# Editing a nanobody against an actinomycete carrier domain

The target is a carrier domain-containing protein from Actinomycetes.

Target sequence: MTTTTPLVEQLRALPRPERRSRVEELARTEFRTALLMSEDEDVPLDQNYFDLGLTSLRVTEIKQRLEAQLGCAIDTAVLFAVPTLGRLVEYLQNEILPKLTGEATAAQPKAASTVPAGRKALVTDLLNDLYKD

Starting nanobody, numbered sequentially like the target: QVQLVESGGGLVQAGGSLRLSCAASGITLEEARNAWYRQDPGKQRALVARILLRTGTQYDDSVKGRFTISRDNAKNTVHLQMNSLKPEDTAVYYCNAADLEEQKSYWGQGTQVTVSS

Structure prediction before any mutation:
């Protein structure tokens, strides 16, 4: 069940790069707090957070707080199968955020998907033709 | 009543070495996450080195290769070996033990390290 929250309204109002950064910082803040780290301390993205000292209970609490803020369910397996902050951030940015903002349909065209057969020019040149406005 | 007592600070010339020690009572350091932080005037405490709860260590980039954190479980002490000291290493150094099950963090009173040119 997906519910629109104040955070989701803020995300919808942001440009895509800022949406991704906001979601990353949301997750980082939850982990810094649970790990008794300082506000500016960098939580390692690729370190197993159980090695950093989290328990299953604390991870479940983080999941619940993120779900409340995002207004949707988070797959429990993401938090426990590869238990790193980096995997969670990737999941939130690539699986959850598009559902909350509807941006998946806008992300489909890559430069390569629109290249005519007779013009195998540099991808950069083709991309400039598509986005010159 | 958890107590952490740092020792081993002092005045040393650049290029010198110091070994900081932190003796703990009321907590078993092996069961906690142990760290050394530093504090400069007007700033928040910053991580210098940490022993992870399960495996591994972390170091601030500025001290990698010069500082080594270690723990003596028999004496319930954690140490910071500080080699090739620089004037910018001058700070108050704090021992930290974090009990993540109880969500409590414990700090010593700090020990001054002063590195002269």
């Amino acid at each position: 069940m997906t519910t629109t929250t104040p955070l989701v309204e803020q995300l919808r109002a942001l440009p895509r790069p800022e949406r991704r950064s906001r979601v990353e910082e949301l997750a980082r803040t939850e982990f810094r707090t649970a790990l008794l780290m300082s506000e500016d301390e960098d939580v390692p993205l690729d370190q197993n957070y159980f090695d950093l000292g989290l328990t299953s209970l604390r991870v479940t609490e983080i999941k619940q707080r993120l779900e409340a803020q995002l207004g949707c369910a988070i797959d429990t397996a993401v938090l426990f199968a590869v238990p790193t902050l980096g995997r969670l951030v990737e999941y939130l940015q690539n699986e959850i955020l598009p559902k909350l903002t509807g941006e998946a349909t806008a992300a489909q065209p890559k430069a390569a998907s629109t290249v005519p057969a007779g013009r195998k020019a540099l991808v950069t040149d083709l991309l400039n033709d598509l986005y010159k406005d | 009543q958890v107590q952490l007592v740092e020792s081993g600070g002092g005045l040393v010339q650049a290029g010198g070495s110091l070994r900081l020690s932190c003796a703990a009572s009321g907590i078993t350091l092996e069961e906690a996450r142990n760290a050394w932080y530093r504090q400069d005037p007007g700033k928040q405490r910053a991580l210098v080195a940490r022993i992870l709860l399960r495996t591994g260590t972390q170091y601030d980039d500025s001290v990698k290769g010069r500082f080594t954190i270690s723990r003596d479980n028999a004496k319930n002490t954690v140490h910071l070996q500080m080699n090739s000291l620089k004037p910018e290493d001058t700070a108050v150094y704090y021992c930290n033990a974090a009990d993540l099950e109880e969500q409590k963090s414990y700090w010593g009173q700090g020990t001054q390290v002063t590195v002269s040119s």

Every structure here, and every gain, loss or tie, is a computational estimate rather than a measurement.

## CDR2 and its surroundings

The first candidate puts proline in place of Arg50 and lysine in place of Thr55, both in the binder's CDR2, and predicted binding is reduced. Arg50's salt bridge to target Glu41 disappears, neither new residue makes a steady contact, and the pose shifts. Binder Arg33 pairs with Glu41 instead, apparently without making up the loss. The starting design remains the incumbent.

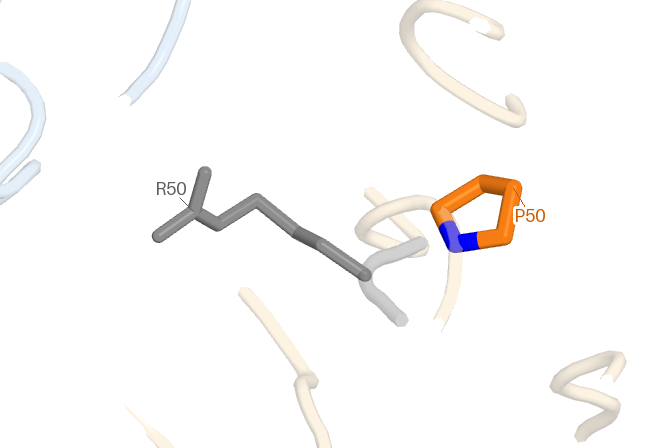
Proline in place of Arg50, with the old binder laid onto the new pose and no target residue near enough to draw; close-ups show old side chains in gray, new ones in orange and target residues in blue. These views use one predicted model apiece and draw its polar contacts as dashes; only those that persist from model to model count as bonds in the text.

Glutamate in place of binder Leu52 is favored by the calculation and becomes the incumbent. The leucine rests against the target's own Leu52, whereas the glutamate has no steady partner. The pose shifts, and Arg33, in CDR1, trades a hydrogen bond to the backbone of target Leu52 for one to Leu36. These contacts do not clearly explain the gain.

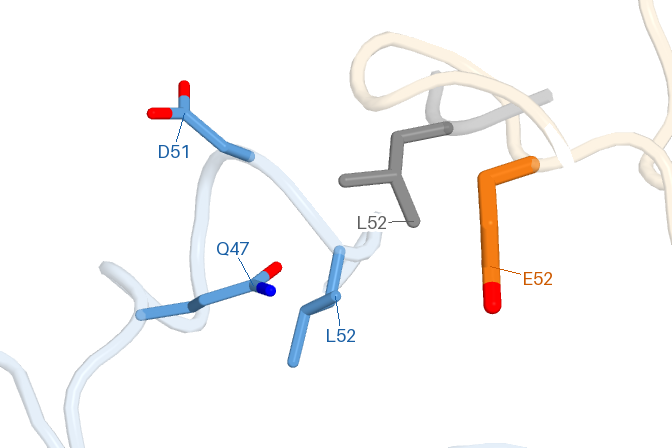
Glutamate in place of binder Leu52, near target Gln47, Asp51 and Leu52.

## CDR2 and CDR3 along the target's loops

With phenylalanine in place of Gly56 and leucine in place of CDR3's Gln103, the candidate ranks lower and is dropped. The ring reaches target Gln47, where glycine has no lasting contact. Leucine lies against target Leu36 and Arg58 but cannot keep glutamine's hydrogen bond to the Ala34 backbone. Either edit could be responsible.

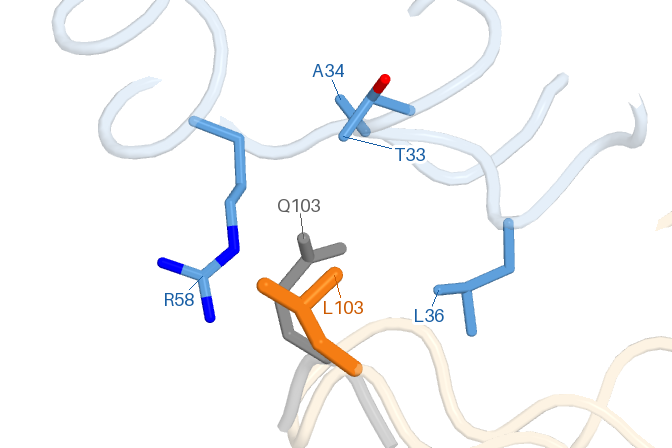
Leucine in place of Gln103, with target Thr33, Ala34, Leu36 and Arg58.

Next come tryptophan in place of Glu52, isoleucine in place of Leu53 and glutamine in place of Ser105, and predicted binding is improved. Unlike glutamate, the broad indole ring covers target Met37, Pro44 and Leu52, a nonpolar patch that plausibly suits it. Ile53 settles against target Gly53, which leucine only grazes. Gln105, longer than serine, reaches target Leu36 and hydrogen-bonds to its backbone. Binder Arg54 and Gln58 also gain bonds to the backbones of target Asp51 and Asp42, respectively. All three edits enter the incumbent, their separate contributions unknown.

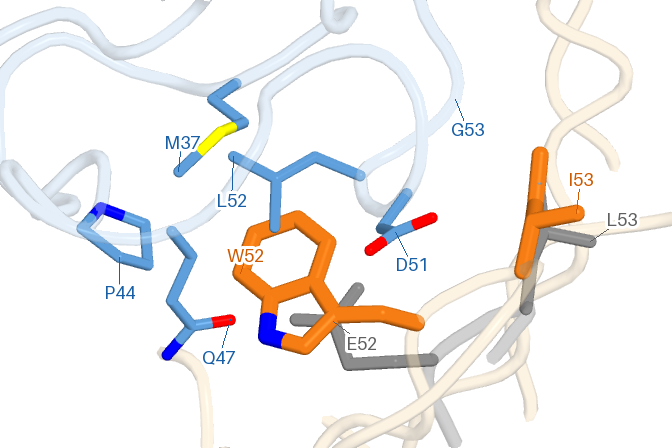
Tryptophan in place of Glu52 and isoleucine in place of Leu53, with target Met37, Pro44, Leu52 and Gly53.

Asparagine in place of Arg54 leaves predicted binding essentially unchanged. The salt bridge to target Asp51 goes, but the backbone hydrogen bond and packing there survive, and the new amide bonds to target Gln47. One polar interaction seems to offset the other. The incumbent keeps arginine.

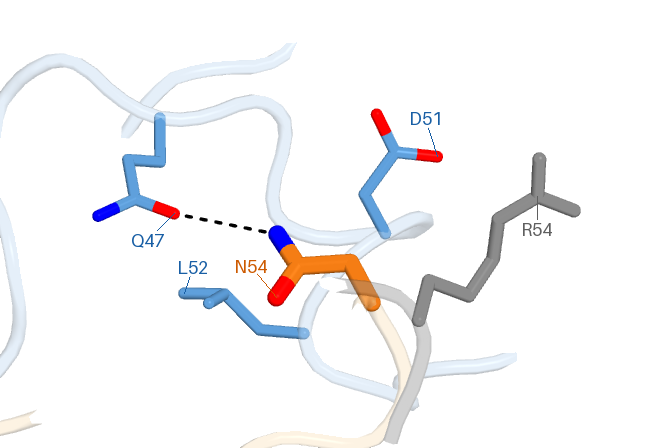
Asparagine in place of Arg54, with the old binder laid onto the new pose, beside target Gln47, Asp51 and Leu52.

Valine in place of Trp52, together with methionine in place of Gln103, is strongly disfavored by the calculation. Valine still touches target Leu52 but falls short of Met37 and Pro44, and binder Arg54 loses its backbone bond and packing with Asp51. Methionine exchanges the hydrogen bond to target Ala34 for simple packing. Uncovering the nonpolar patch is a likely cost, though the edits are not separated.

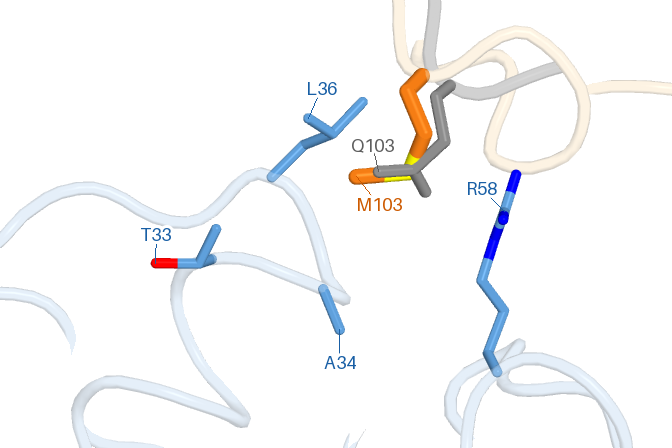
Methionine in place of Gln103, among target Thr33, Ala34, Leu36 and Arg58.

## Around target Ala34, Leu35 and Leu36

A candidate with tyrosine in place of Leu100, in CDR3, ranks level with the incumbent and is not kept. Tyrosine retains leucine's packing against target Leu35, Leu36 and Gly53 and adds a hydrogen bond to the Leu35 backbone. An extra bond need not pay, perhaps because its polar partners must first shed water.

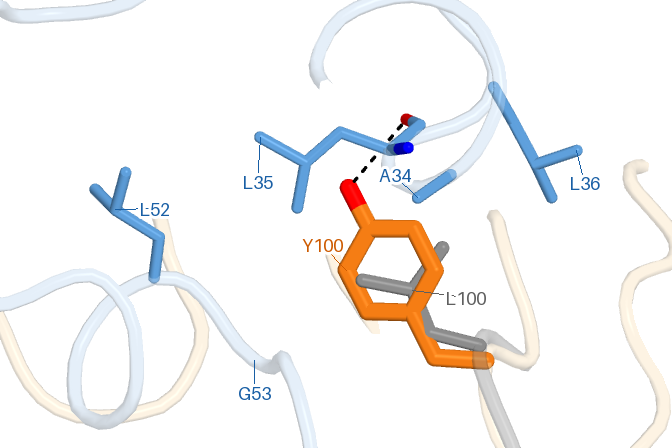
Tyrosine in place of Leu100, with target Leu35, Leu36 and Gly53.

With phenylalanine in place of Arg33, phenylalanine in place of Gln58 and arginine in place of Leu100, predicted binding is sharply reduced. Phe33 lies against target Leu35 and Leu36 but cannot donate arginine's hydrogen bonds to their backbones. Phe58 gives up the bond to target Asp42 and leans on Glu41, which loses its contacts with framework Tyr37. Arg100 bonds to the backbone of target Gly53 but forfeits leucine's packing. Polar and nonpolar groups appear mismatched at several sites, so no single edit can be blamed.

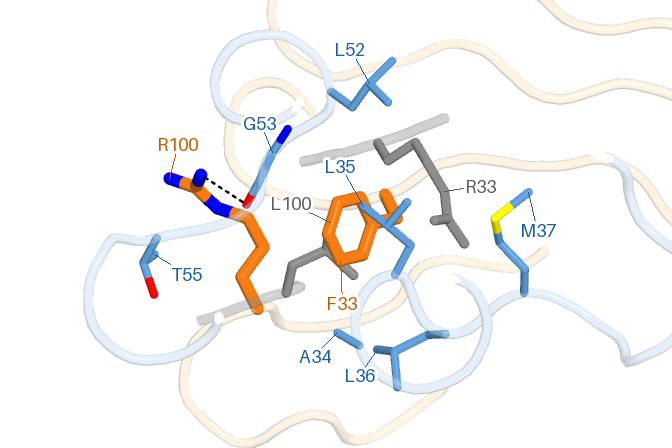
Arginine in place of Leu100 and phenylalanine in place of Arg33, near target Leu35, Leu36 and Gly53.

Leucine in place of Gln103, now alone, is neither favored nor disfavored by the calculation. Packing on target Leu36 and Arg58 persists while the Ala34 hydrogen bond vanishes, suggesting that this bond is dispensable in the current incumbent. Glutamine stays.

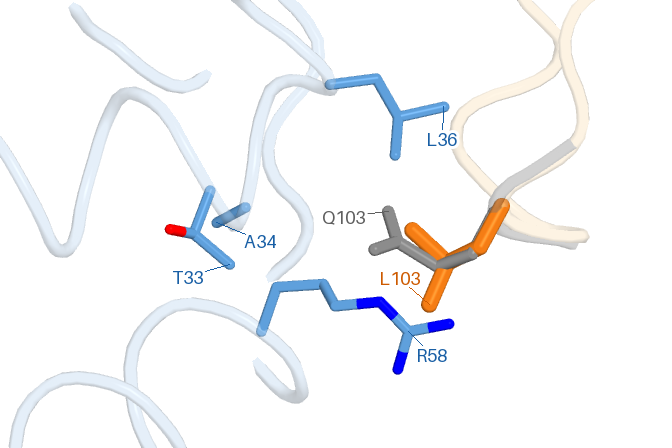
Leucine in place of Gln103, beside target Ala34, Leu36 and Arg58.

Pairing valine in place of Trp52 with tyrosine in place of Gln103 gives a candidate that ranks lower. Tyrosine bonds to the backbone of target Thr33 instead of Ala34 and packs along Thr33, Ala34 and Leu36, leaving Arg58. Valine again abandons target Met37 and Pro44, and the binder's bonds to the Asp51 and Asp42 backbones lapse. Both valine candidates fall behind with different partners at 103, which points toward the missing tryptophan.

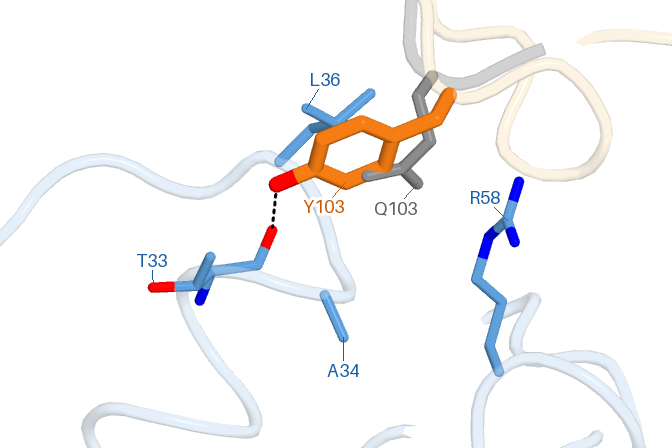
Tyrosine in place of Gln103, with target Thr33, Ala34, Leu36 and Arg58.

## Target residues from Pro44 to Arg58

Predicted binding is about the same with arginine in place of Ile53 and valine in place of Leu100. Arginine meets target Gly53 as isoleucine does, possibly through its hydrocarbon stem. The shorter valine keeps target Leu35 and Gly53 but lets go of Leu36. Both positions look tolerant, unless opposing effects cancel. The incumbent stands.

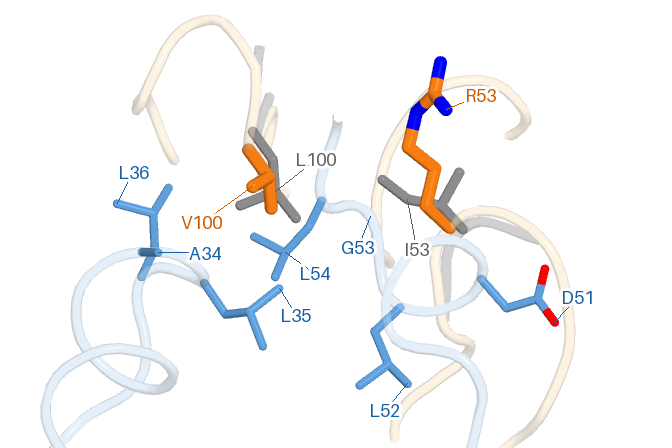
Valine in place of Leu100 and arginine in place of Ile53, near target Leu35, Leu36 and Gly53.

The candidate combining asparagine in place of Arg54 with phenylalanine in place of Gly56 ranks higher and becomes the incumbent. Asn54 again trades the Asp51 salt bridge for a hydrogen bond to target Gln47. Phe56 adds packing on target Pro44 and Gln47 that glycine cannot supply, while binder Gln58 gains Pro44 and Trp52 extends to Leu35. Since asparagine alone is neutral, the ring probably supplies the gain in this setting. Its earlier setback comes with different neighbors, including glutamate at 52, so context seems to matter.

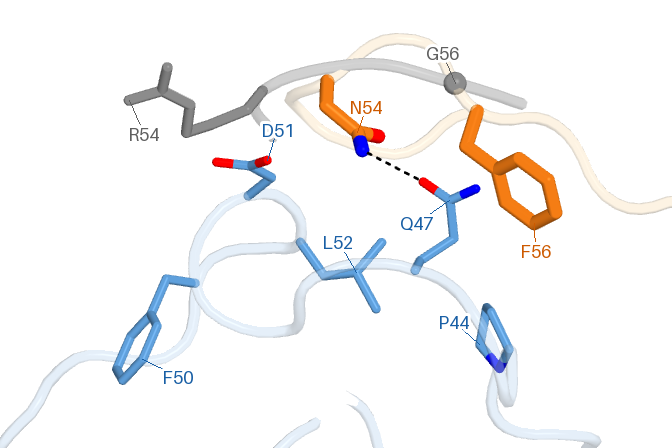
Asparagine in place of Arg54 and phenylalanine in place of Gly56, with target Pro44, Gln47 and Asp51.

Tryptophan in place of Ile53 plus asparagine in place of Gln103 is disfavored by the calculation. The ring presses on target Leu52 and Gly53, which isoleucine now merely brushes. Asparagine, one carbon shorter than glutamine, loses the target Ala34 bond and scarcely reaches Leu36 or Arg58. Leucine's earlier tie suggests the packing is the greater loss, although the bulk at 53 could also contribute.

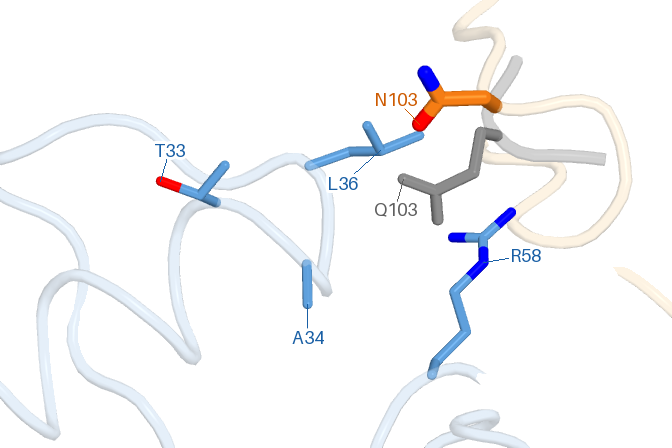
Asparagine in place of Gln103, near target Ala34, Leu36 and Arg58.

## The surface around target Met37 and Glu41

With glycine in place of Arg50, predicted binding is reduced. The salt bridge to target Glu41 is lost, and binder Arg33 again takes it over, this time surrendering its hydrogen bonds to the Leu35 and Leu36 backbones. This lone edit supports keeping Arg50, probably because it satisfies the acid and leaves Arg33 free for the backbone.

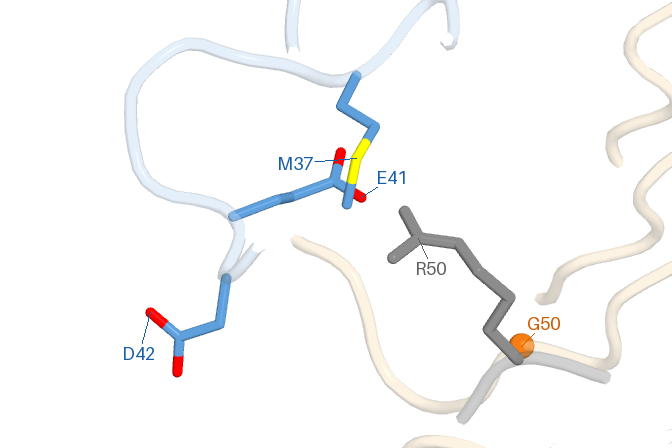
Glycine in place of Arg50, with target Met37, Glu41 and Asp42.

A candidate carrying isoleucine in place of Trp52 and methionine in place of Lys104 ranks much lower. Isoleucine keeps target Leu52 but leaves Leu35, Met37 and Pro44, and the neighboring binder residues Asn54 and Gln58 lose their hydrogen bonds. Either side chain at 104 only skims target Leu36, so removing the large ring is the likelier cause.

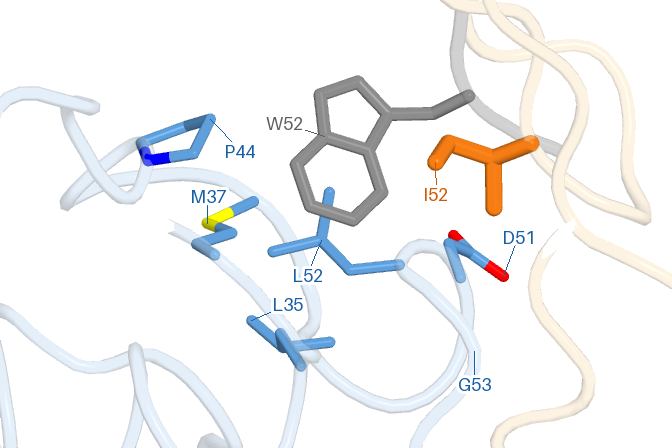
Isoleucine in place of Trp52, with target Leu35, Met37, Pro44 and Leu52.

## What the target asks of a binder

The best design carries forward Trp52, Ile53, Asn54, Phe56 and Gln105. It ranks far above the start, and its interface is predicted with confidence.

Final sequence: QVQLVESGGGLVQAGGSLRLSCAASGITLEEARNAWYRQDPGKQRALVARIWINTFTQYDDSVKGRFTISRDNAKNTVHLQMNSLKPEDTAVYYCNAADLEEQKQYWGQGTQVTVSS

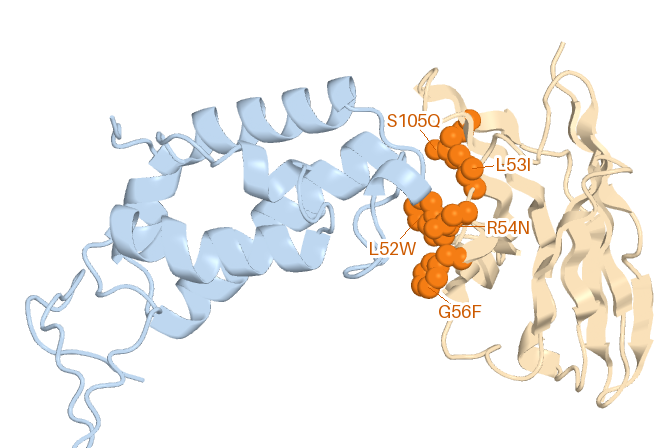
The whole final complex, with the target pale blue, the binder pale orange and side chains that differ from the start as orange spheres.

The predictions favor a broad aromatic at binder position 52, covering target Leu35, Met37, Pro44 and Leu52. Beside it, they favor Phe56 against target Pro44 and Gln47, in the company of Asn54. Binder position 50 is best left as arginine, facing target Glu41 alongside Tyr37. Hydrogen-bond donors at binder positions 33, 58 and 105 meet the target backbone at Leu35, Leu36 and Asp42, though none is tested alone.

Binder position 100 accepts leucine, tyrosine and apparently valine against target Leu35 and Gly53. Position 103 accepts glutamine or leucine, both of which reach target Leu36 and Arg58.

The calculations argue against removing Arg50, shrinking Trp52 to valine or isoleucine, or replacing the donors at 33 and 58 with phenylalanine while placing a charge at 100. They also suggest judging each new contact by what it displaces, since a local gain often comes with losses nearby.